Researcher: The target is 4-carboxymuconolactone decarboxylase from Rhodobacterales: MNSKIKLGMKTRKSVLGKDHLDKVSENITDLDKPFQEFITEYAWGNVWSNPKLSKRERSMLTLVILASQGSYEEFKLHVKACRNTETSPDDMIEAMMHVAIYAGLPKANSAIKLIKEEIKLWN

The starting minibinder is: GPYAQLSVTQRALPMVNFEDEVEENLARIASSSSRRERRRARRRAIRAAERLLQVLREDGSPDDDPLVIFARASLAELGAQ

A model of the two together, with the target as the first chain:
Amino acid sequence: MNSKIKLGMKTRKSVLGKDHLDKVSENITDLDKPFQEFITEYAWGNVWSNPKLSKRERSMLTLVILASQGSYEEFKLHVKACRNTETSPDDMIEAMMHVAIYAGLPKANSAIKLIKEEIKLWN
Amino acid sequence: GPYAQLSVTQRALPMVNFEDEVEENLARIASSSSRRERRRARRRAIRAAERLLQVLREDGSPDDDPLVIFARASLAELGAQ
């Protein structure tokens, strides 16, 4: 198999965690196999694995995009991932300040509520 | 066999799991003050590196694959074949 897929799986596991990847692996079928291969190679093996930005910086960018789109299920997954990418709650709030200015206050407010819910589990 | 029917993504996960196990036990060797703990971690790292090479061989990974290089270097550092 392509070395980018191996690298992508390494990065994906390190960011999203073992338990998430175990569930993904268990649930893959012939239907979504091409999609899972595509995201493992290109999203994780190429984009996330490029050291030009840190994992922290990539988490902050990802949160801004997902909150701006209203993609809140994937947003919650990436808030959980912030423990693994050294992205602090303060970092997350700073990213949501950009969402507030460039995408809208209601989206930022909804996203901040989800951040607050997740970080309660961190203590 | 059952391994050959798995998707590429599903086959990659065990390789990453064995790589992580090697890395975790190498770190434990470097950080532990206990001789007993270091010996146990050494054995686990060797076993994980050998399993990693086995799955990479079954995948047909070439000798210049980064994981093949990593596993072989780890075994050499740990004093194993």

Modeller: All structures and binding effects here are computed rather than measured, so they may be mistaken.

Researcher: Would E23W with D59L strengthen the binder's grip?

Modeller: No, the predicted grip is far weaker. Binder E23, in helix 1, forms a salt bridge with target K10. D59, in helix 2, forms one with target K6 and hydrogen-bonds to the backbone of target M1. Hydrophobic replacements can do neither job, which may be why no reliable pose emerges. The starting design remains the template, our best so far.

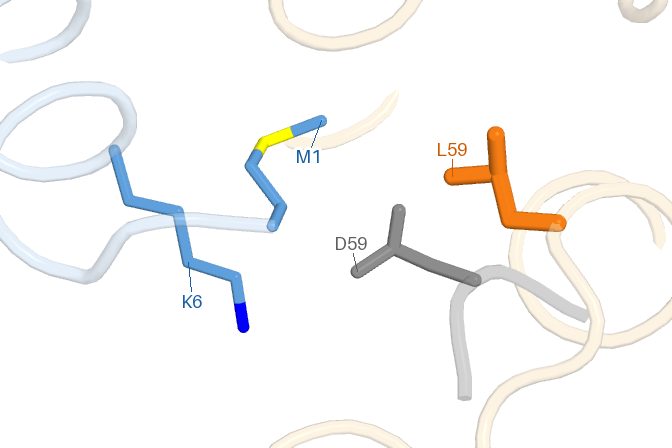
D59L near target M1 and K6, with the old side chain gray, the new one orange and target residues blue. Throughout, dashed lines are the polar contacts of just the one model drawn; the text follows the consensus of the predictions, so the two can differ.

Researcher: I'm thinking about S31T and D59E. Worth it?

Modeller: Probably not; binding is predicted to fall. Position 31, in helix 1, has no steady contact either way. E59 keeps the charge but only grazes target M1, and binder S61 and L67 also lose hold of target K6. Aspartate's shorter reach seems to suit this spot.

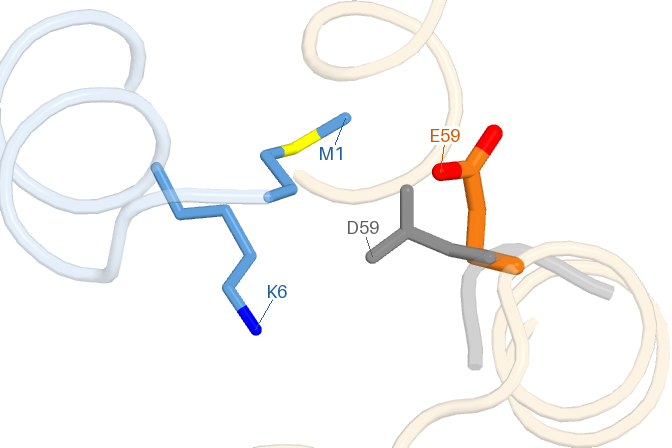
D59E beside target M1 and K6.

Researcher: Should I prioritize E23Y with S61A?

Modeller: No, predicted binding drops sharply, with no dependable pose. Tyrosine cannot replace E23's salt bridge to target K10, and alanine lacks the hydroxyl that loop residue S61 offers target K6. Either loss could be responsible.

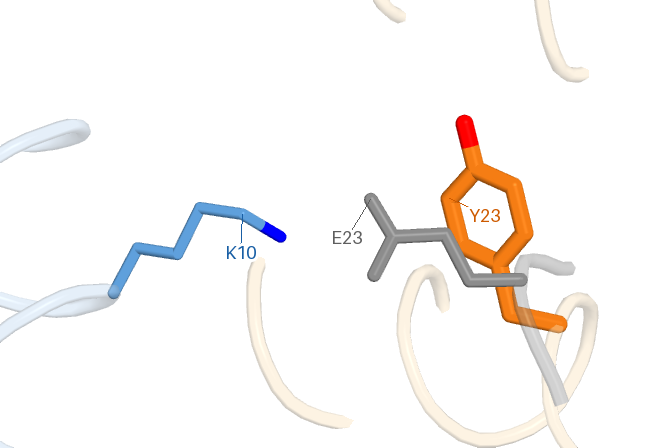
E23Y near target K10.

Researcher: Can E23W, D59M and D65Y together be regarded as beneficial?

Modeller: No, they are predicted to be very detrimental. They remove the acid facing target K10 and both acids facing target K6, including D65 in the binder's loop. The binder can no longer be placed with confidence, plausibly because those lysines lose their countercharges.

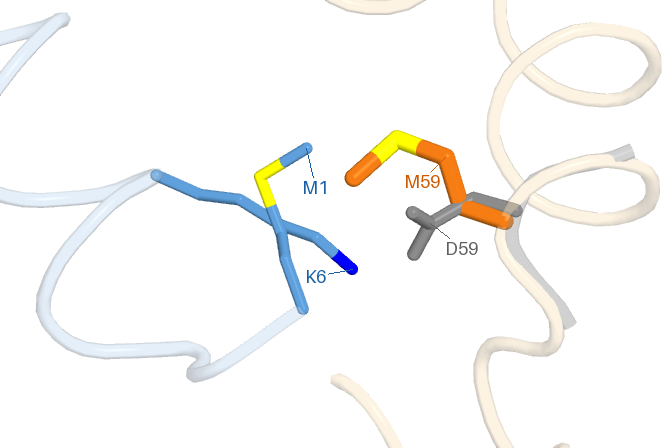
D59M overlaid on the earlier design's pose, with target M1 and K6.

Researcher: Would D20Y and E23T tighten the grip?

Modeller: No, the modelled grip is much weaker and the pose uncertain. Binder D20 bridges target K10 and K13, with E23 joining in at K10. Neutralizing both leaves this stretch of helix 1 without its salt bridges, a likely cause.

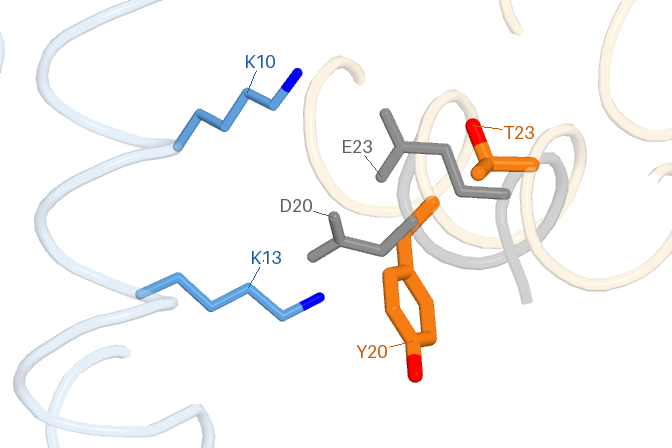
D20Y and E23T near target K10 and K13.

Researcher: What about T9N with D65L? Worth making?

Modeller: Probably not; binding is expected to decline. In helix 1, N9 keeps threonine's contacts with target M9 and I28, reaches Q36 and E37, and hydrogen-bonds to T40 and the Q36 backbone. But L65 gives up the salt bridge to target K6, and binder A12, M15 and E19 lose some packing. Those losses may outweigh the new bonds, so asparagine itself remains hard to judge.

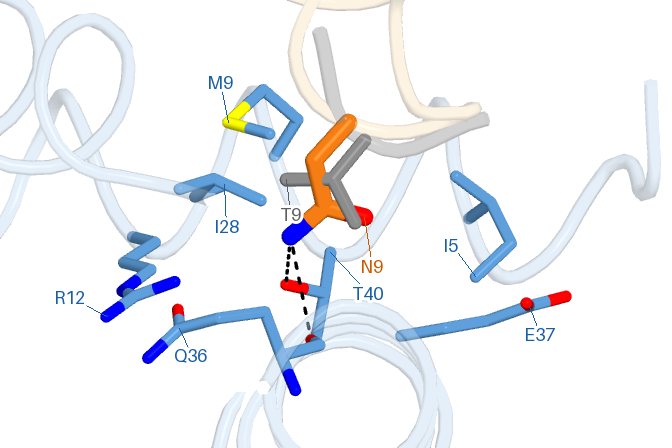
T9N among target M9, I28, Q36, E37 and T40.

Researcher: Should A12Q with E23D be a priority?

Modeller: No, predicted binding falls steeply and no convincing pose remains. Binder A12, in helix 1, lies against target M1 and M9, where a larger polar side chain may fit poorly. D23 keeps its charge but could be too short to reach target K10.

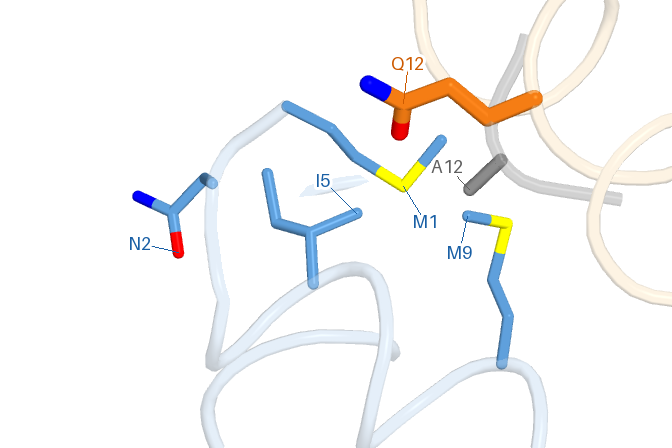
A12Q near target M1, I5 and M9.

Researcher: Can T9V with S61D be considered helpful for engaging the target?

Modeller: Yes, the prediction is beneficial. Valine replaces threonine's hydroxyl with a methyl, keeping target M9 and I28 while adding contact with Q36, E37 and T40. D61 turns a hydrogen bond with target K6 into a salt bridge and also bonds to the M1 backbone. Binder D59 loses its bridge to K6, and E19 and L67 lose some packing. Better packing at 9 and the charge at 61 could each contribute. Both swaps enter the template.

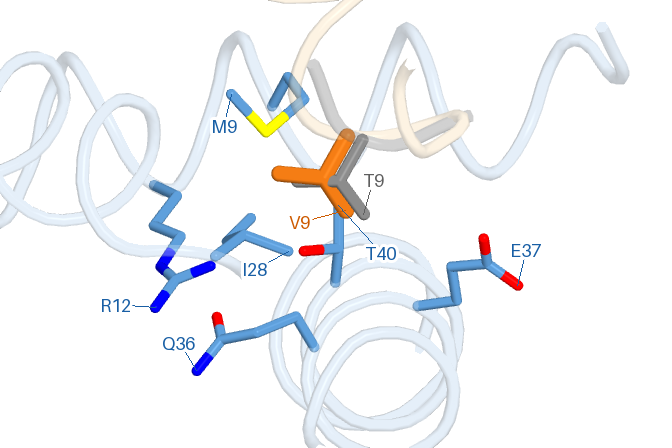
T9V among target M9, I28, Q36, E37 and T40.

Researcher: Would R11E and E19D strengthen that template's hold?

Modeller: No, the predicted hold is far weaker, without a trustworthy pose. Both sit in helix 1. R11 only brushes target M1, whereas E19 forms a salt bridge with target K10. Shortening that acid might break the bridge, though the charge reversal at 11 could matter too.

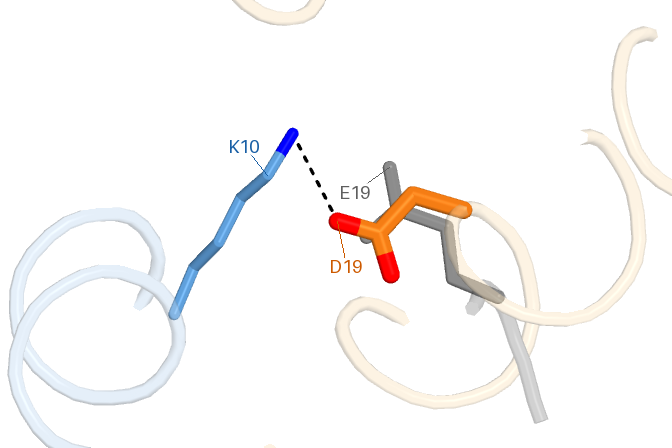
E19D near target K10.

Researcher: I'm considering N17D, R36E and I46R. Worth it?

Modeller: Probably, yes; a gain in binding is predicted. In helix 1, N17's hydrogen bond to target K13 gives way to D17's salt bridges with K13 and K18, and binder E19 regains packing against target K10. Positions 36 and 46, in helix 2, make no steady contact before or after. That makes D17 the likeliest contributor, though it isn't tested alone. All three carry forward.

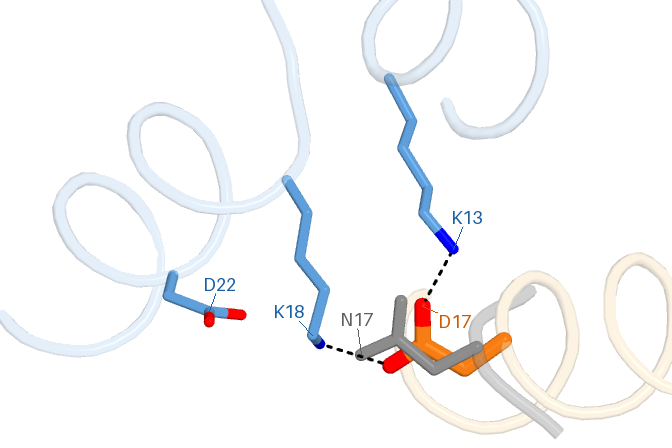
N17D with target K13, K18 and D22.

Researcher: Should I prioritize D17N with E77Q?

Modeller: No, modelled binding falls a long way and the pose becomes unreliable. N17 cannot form salt bridges with target K13 and K18, while E77, in helix 3, has no steady contact to lose. Yet earlier designs hold a pose with N17, so those bridges may not explain the whole drop.

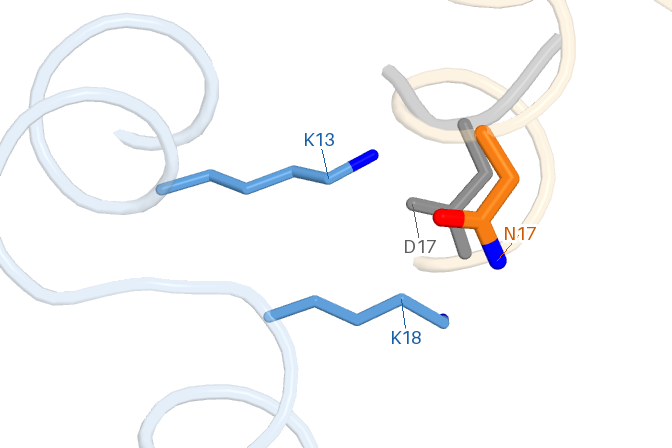
D17N overlaid on the earlier design's pose, with target K13 and K18.

Researcher: Can P14A with R43E be regarded as beneficial?

Modeller: Yes, it is predicted to help, and both join the template. Neither position steadily touches the target, before or after. Binder V16 gains contact with target K13, but V9 loses target M9, E19 loses packing on target K10, and E23 loses its bridge there. The contacts don't explain the gain. Replacing proline may steady helix 1, and an acid in helix 2 may suit a lysine-rich target face, but both are conjecture.

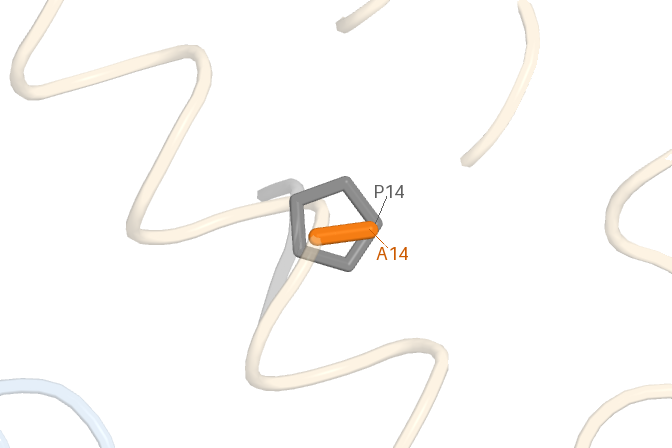
P14A, with no target residue close enough to be drawn.

Researcher: Would Q10L and L13N improve the grip?

Modeller: No, it weakens greatly in the prediction. In helix 1, L10 still touches target S25 but loses glutamine's hydrogen bond to its backbone. N13 keeps target M9 and gains hydrogen bonds to K13, yet lets go of L21. Binder E23 recovers its bridge to target K10, apparently too little to offset the lost backbone bond and hydrophobic contact.

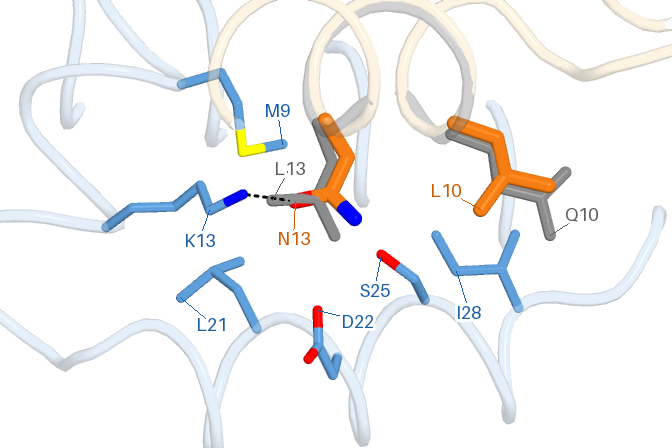
L13N and Q10L near target M9, K13, L21 and S25.

Researcher: How about V9L, L13Y and V16E? Worth a try?

Modeller: Probably not; a large fall in binding is predicted. L9 picks up target M9 and T40 but loses I28. Y13 keeps target M9 and L21 and adds hydrogen bonds to K18 and D22. E16, also in helix 1, stays against target K10 and K13 without forming a salt bridge, and loses M9. Binder Q10 loses target S25, and V8 loses target E37, suggesting that the larger side chains unsettle the helix's fit.

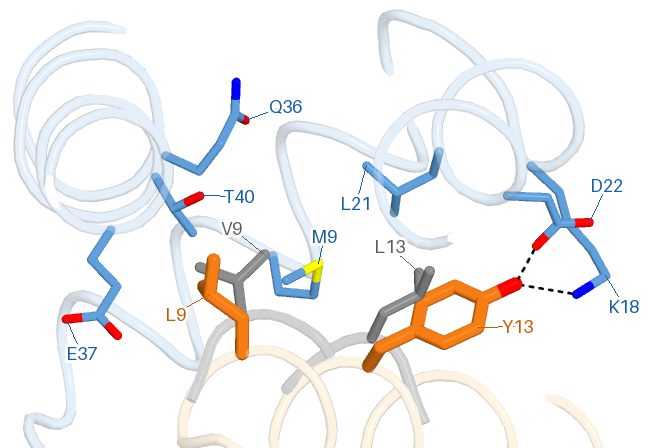
V9L and L13Y near target M9, K18, L21, D22, Q36, E37 and T40.

Researcher: Should E19V with D20P go high on my list?

Modeller: No, expected binding is much lower, with no credible pose. The swaps remove both acids that bridge target K10, and D20's bridge to target K13 as well. Proline also lacks the backbone NH a helix relies on, so it may distort helix 1.

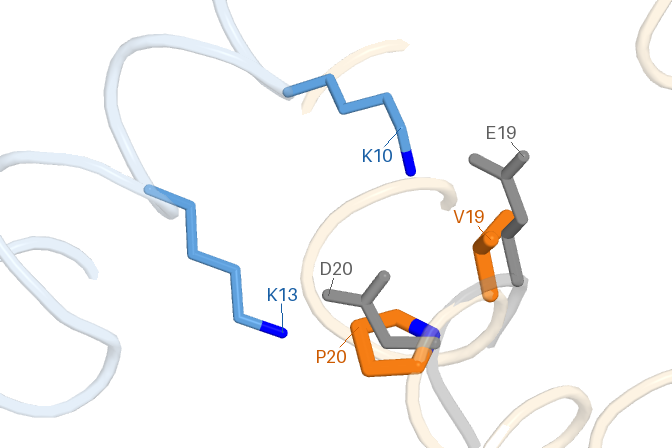
D20P and E19V overlaid on the earlier design's pose, with target K10 and K13.

Researcher: Can L13V with D17W be counted as beneficial?

Modeller: No, the predicted effect is detrimental. V13 keeps target M9 and L21 and adds S25. W17 spreads over target K13, K18, L21 and D22, hydrogen-bonding to D22 where aspartate faced a like charge. But the salt bridges to K13 and K18 disappear, and broader contact seems not to make up for them.

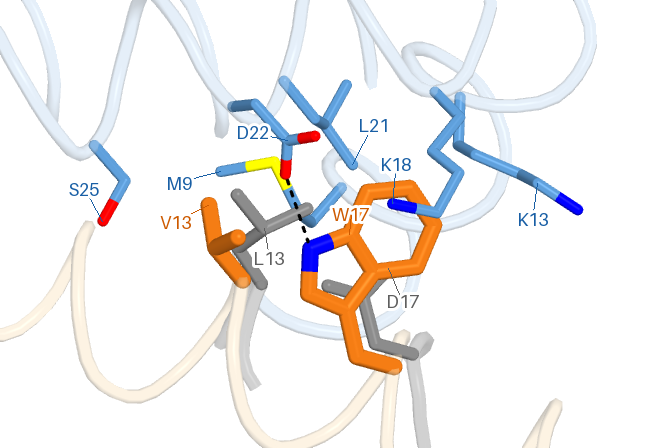
D17W and L13V near target M9, K13, K18, L21, D22 and S25.

Researcher: Would M15Y and D17E give a firmer hold?

Modeller: No, the computed hold is far weaker. Y15, in helix 1, lies against target M1 and K6 just as methionine does. E17 keeps the bridge to target K18 but loses K13, and is still close to the like charge of D22. Aspartate's length may suit serving both lysines, though the rigid ring at 15 could also cost something.

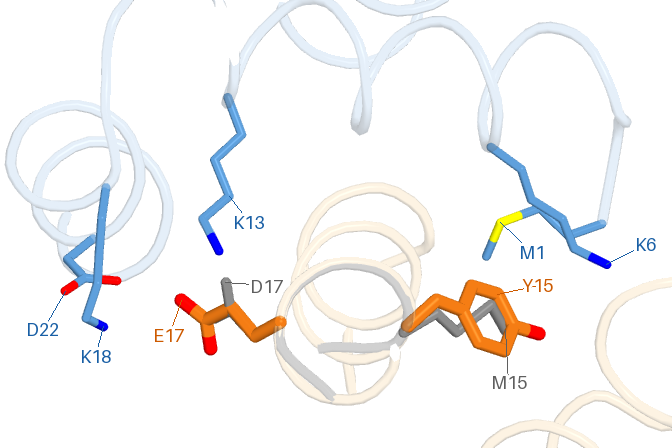
D17E and M15Y near target M1, K6, K13, K18 and D22.

Researcher: I'm thinking about L13R, M15Y and D20Y. Worth it?

Modeller: Probably not; binding is predicted to drop sharply, leaving no reliable pose. Arginine puts a positive charge where leucine nestles against target M9 and L21, close to target lysines. Y20 forfeits the bridges to target K10 and K13, and Y15 adds bulk by target M1 and K6. Their shares can't be separated.

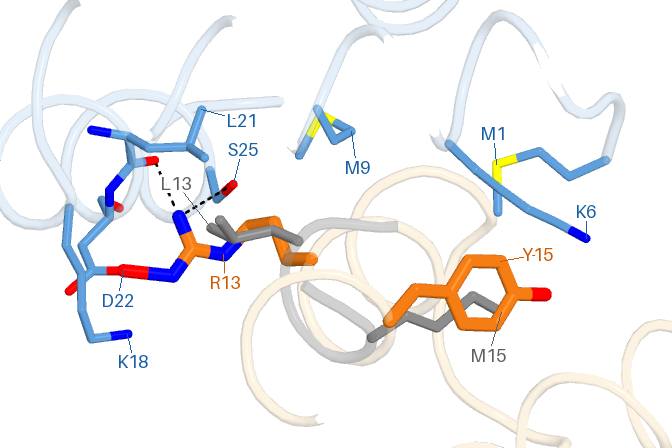
L13R and M15Y near target M1, K6, M9 and L21.

Researcher: Should I prioritize A12E with E23D?

Modeller: No, predicted binding is much poorer. E12 keeps target M9 but trades M1 for K6, without a salt bridge. Binder V8 loses target I5 and E37, and M15 loses target M1. D23 has no steady contact, but E23 only grazes target K10 in this template, so crowding at 12 seems the likelier cause.

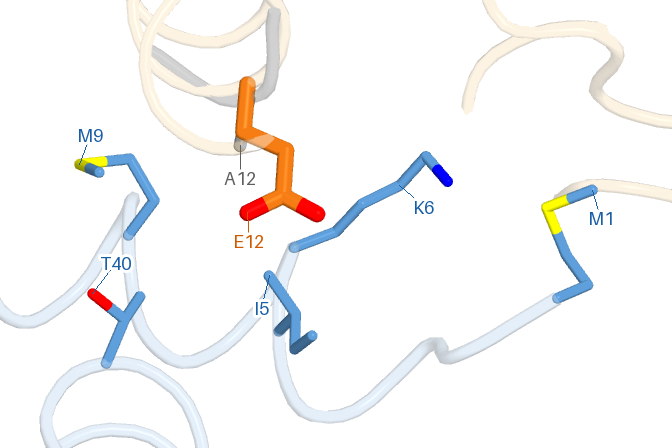
A12E near target M1, I5, K6, M9 and T40.

Researcher: Which design comes out best overall?

Modeller: The template from round 12, carrying T9V, P14A, N17D, R36E, R43E, I46R and S61D. It is predicted to bind far better than the start, with a confidently modelled interface: GPYAQLSVVQRALAMVDFEDEVEENLARIASSSSREERRRARERARRAAERLLQVLREDGDPDDDPLVIFARASLAELGAQ

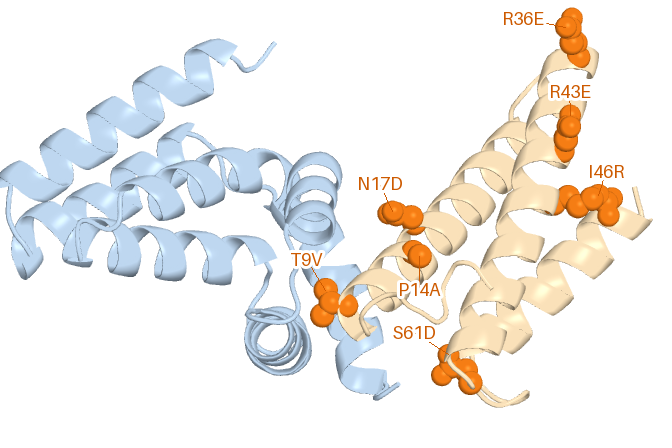
The whole final complex, with the target pale blue, the binder pale orange and side chains that differ from the start as orange spheres.

Researcher: So what does this target want from a binder?

Modeller: The predictions favor a compact, mostly hydrophobic face on helix 1, with acids beyond it. Binder V8, A12, L13, M15 and V16 cover target M1, I5, M9 and L21 between them. V9 fits against target I28, Q36 and E37, and Q10 supplies a hydrogen bond to the target's S25 backbone.

The acids meet the target's lysines: D17 pairs with K13 and K18, E19 with K10, and D20 with K10 and K13. In the binder's loop, D61 and D65 pair with target K6, while D59 and D61 bond to the target's M1 backbone. Length appears to matter too, with aspartate favored at 17 and 59 and glutamate at 19. E23 is prudent to keep, since every variant changing it fares poorly, although its bridge is absent from the final design.

The predictions discourage trading these acids for neutral or hydrophobic residues, enlarging A12, putting polar or charged groups at 13 and 16, and placing proline in helix 1. Because the swaps always come in groups, each single-position preference is an inference.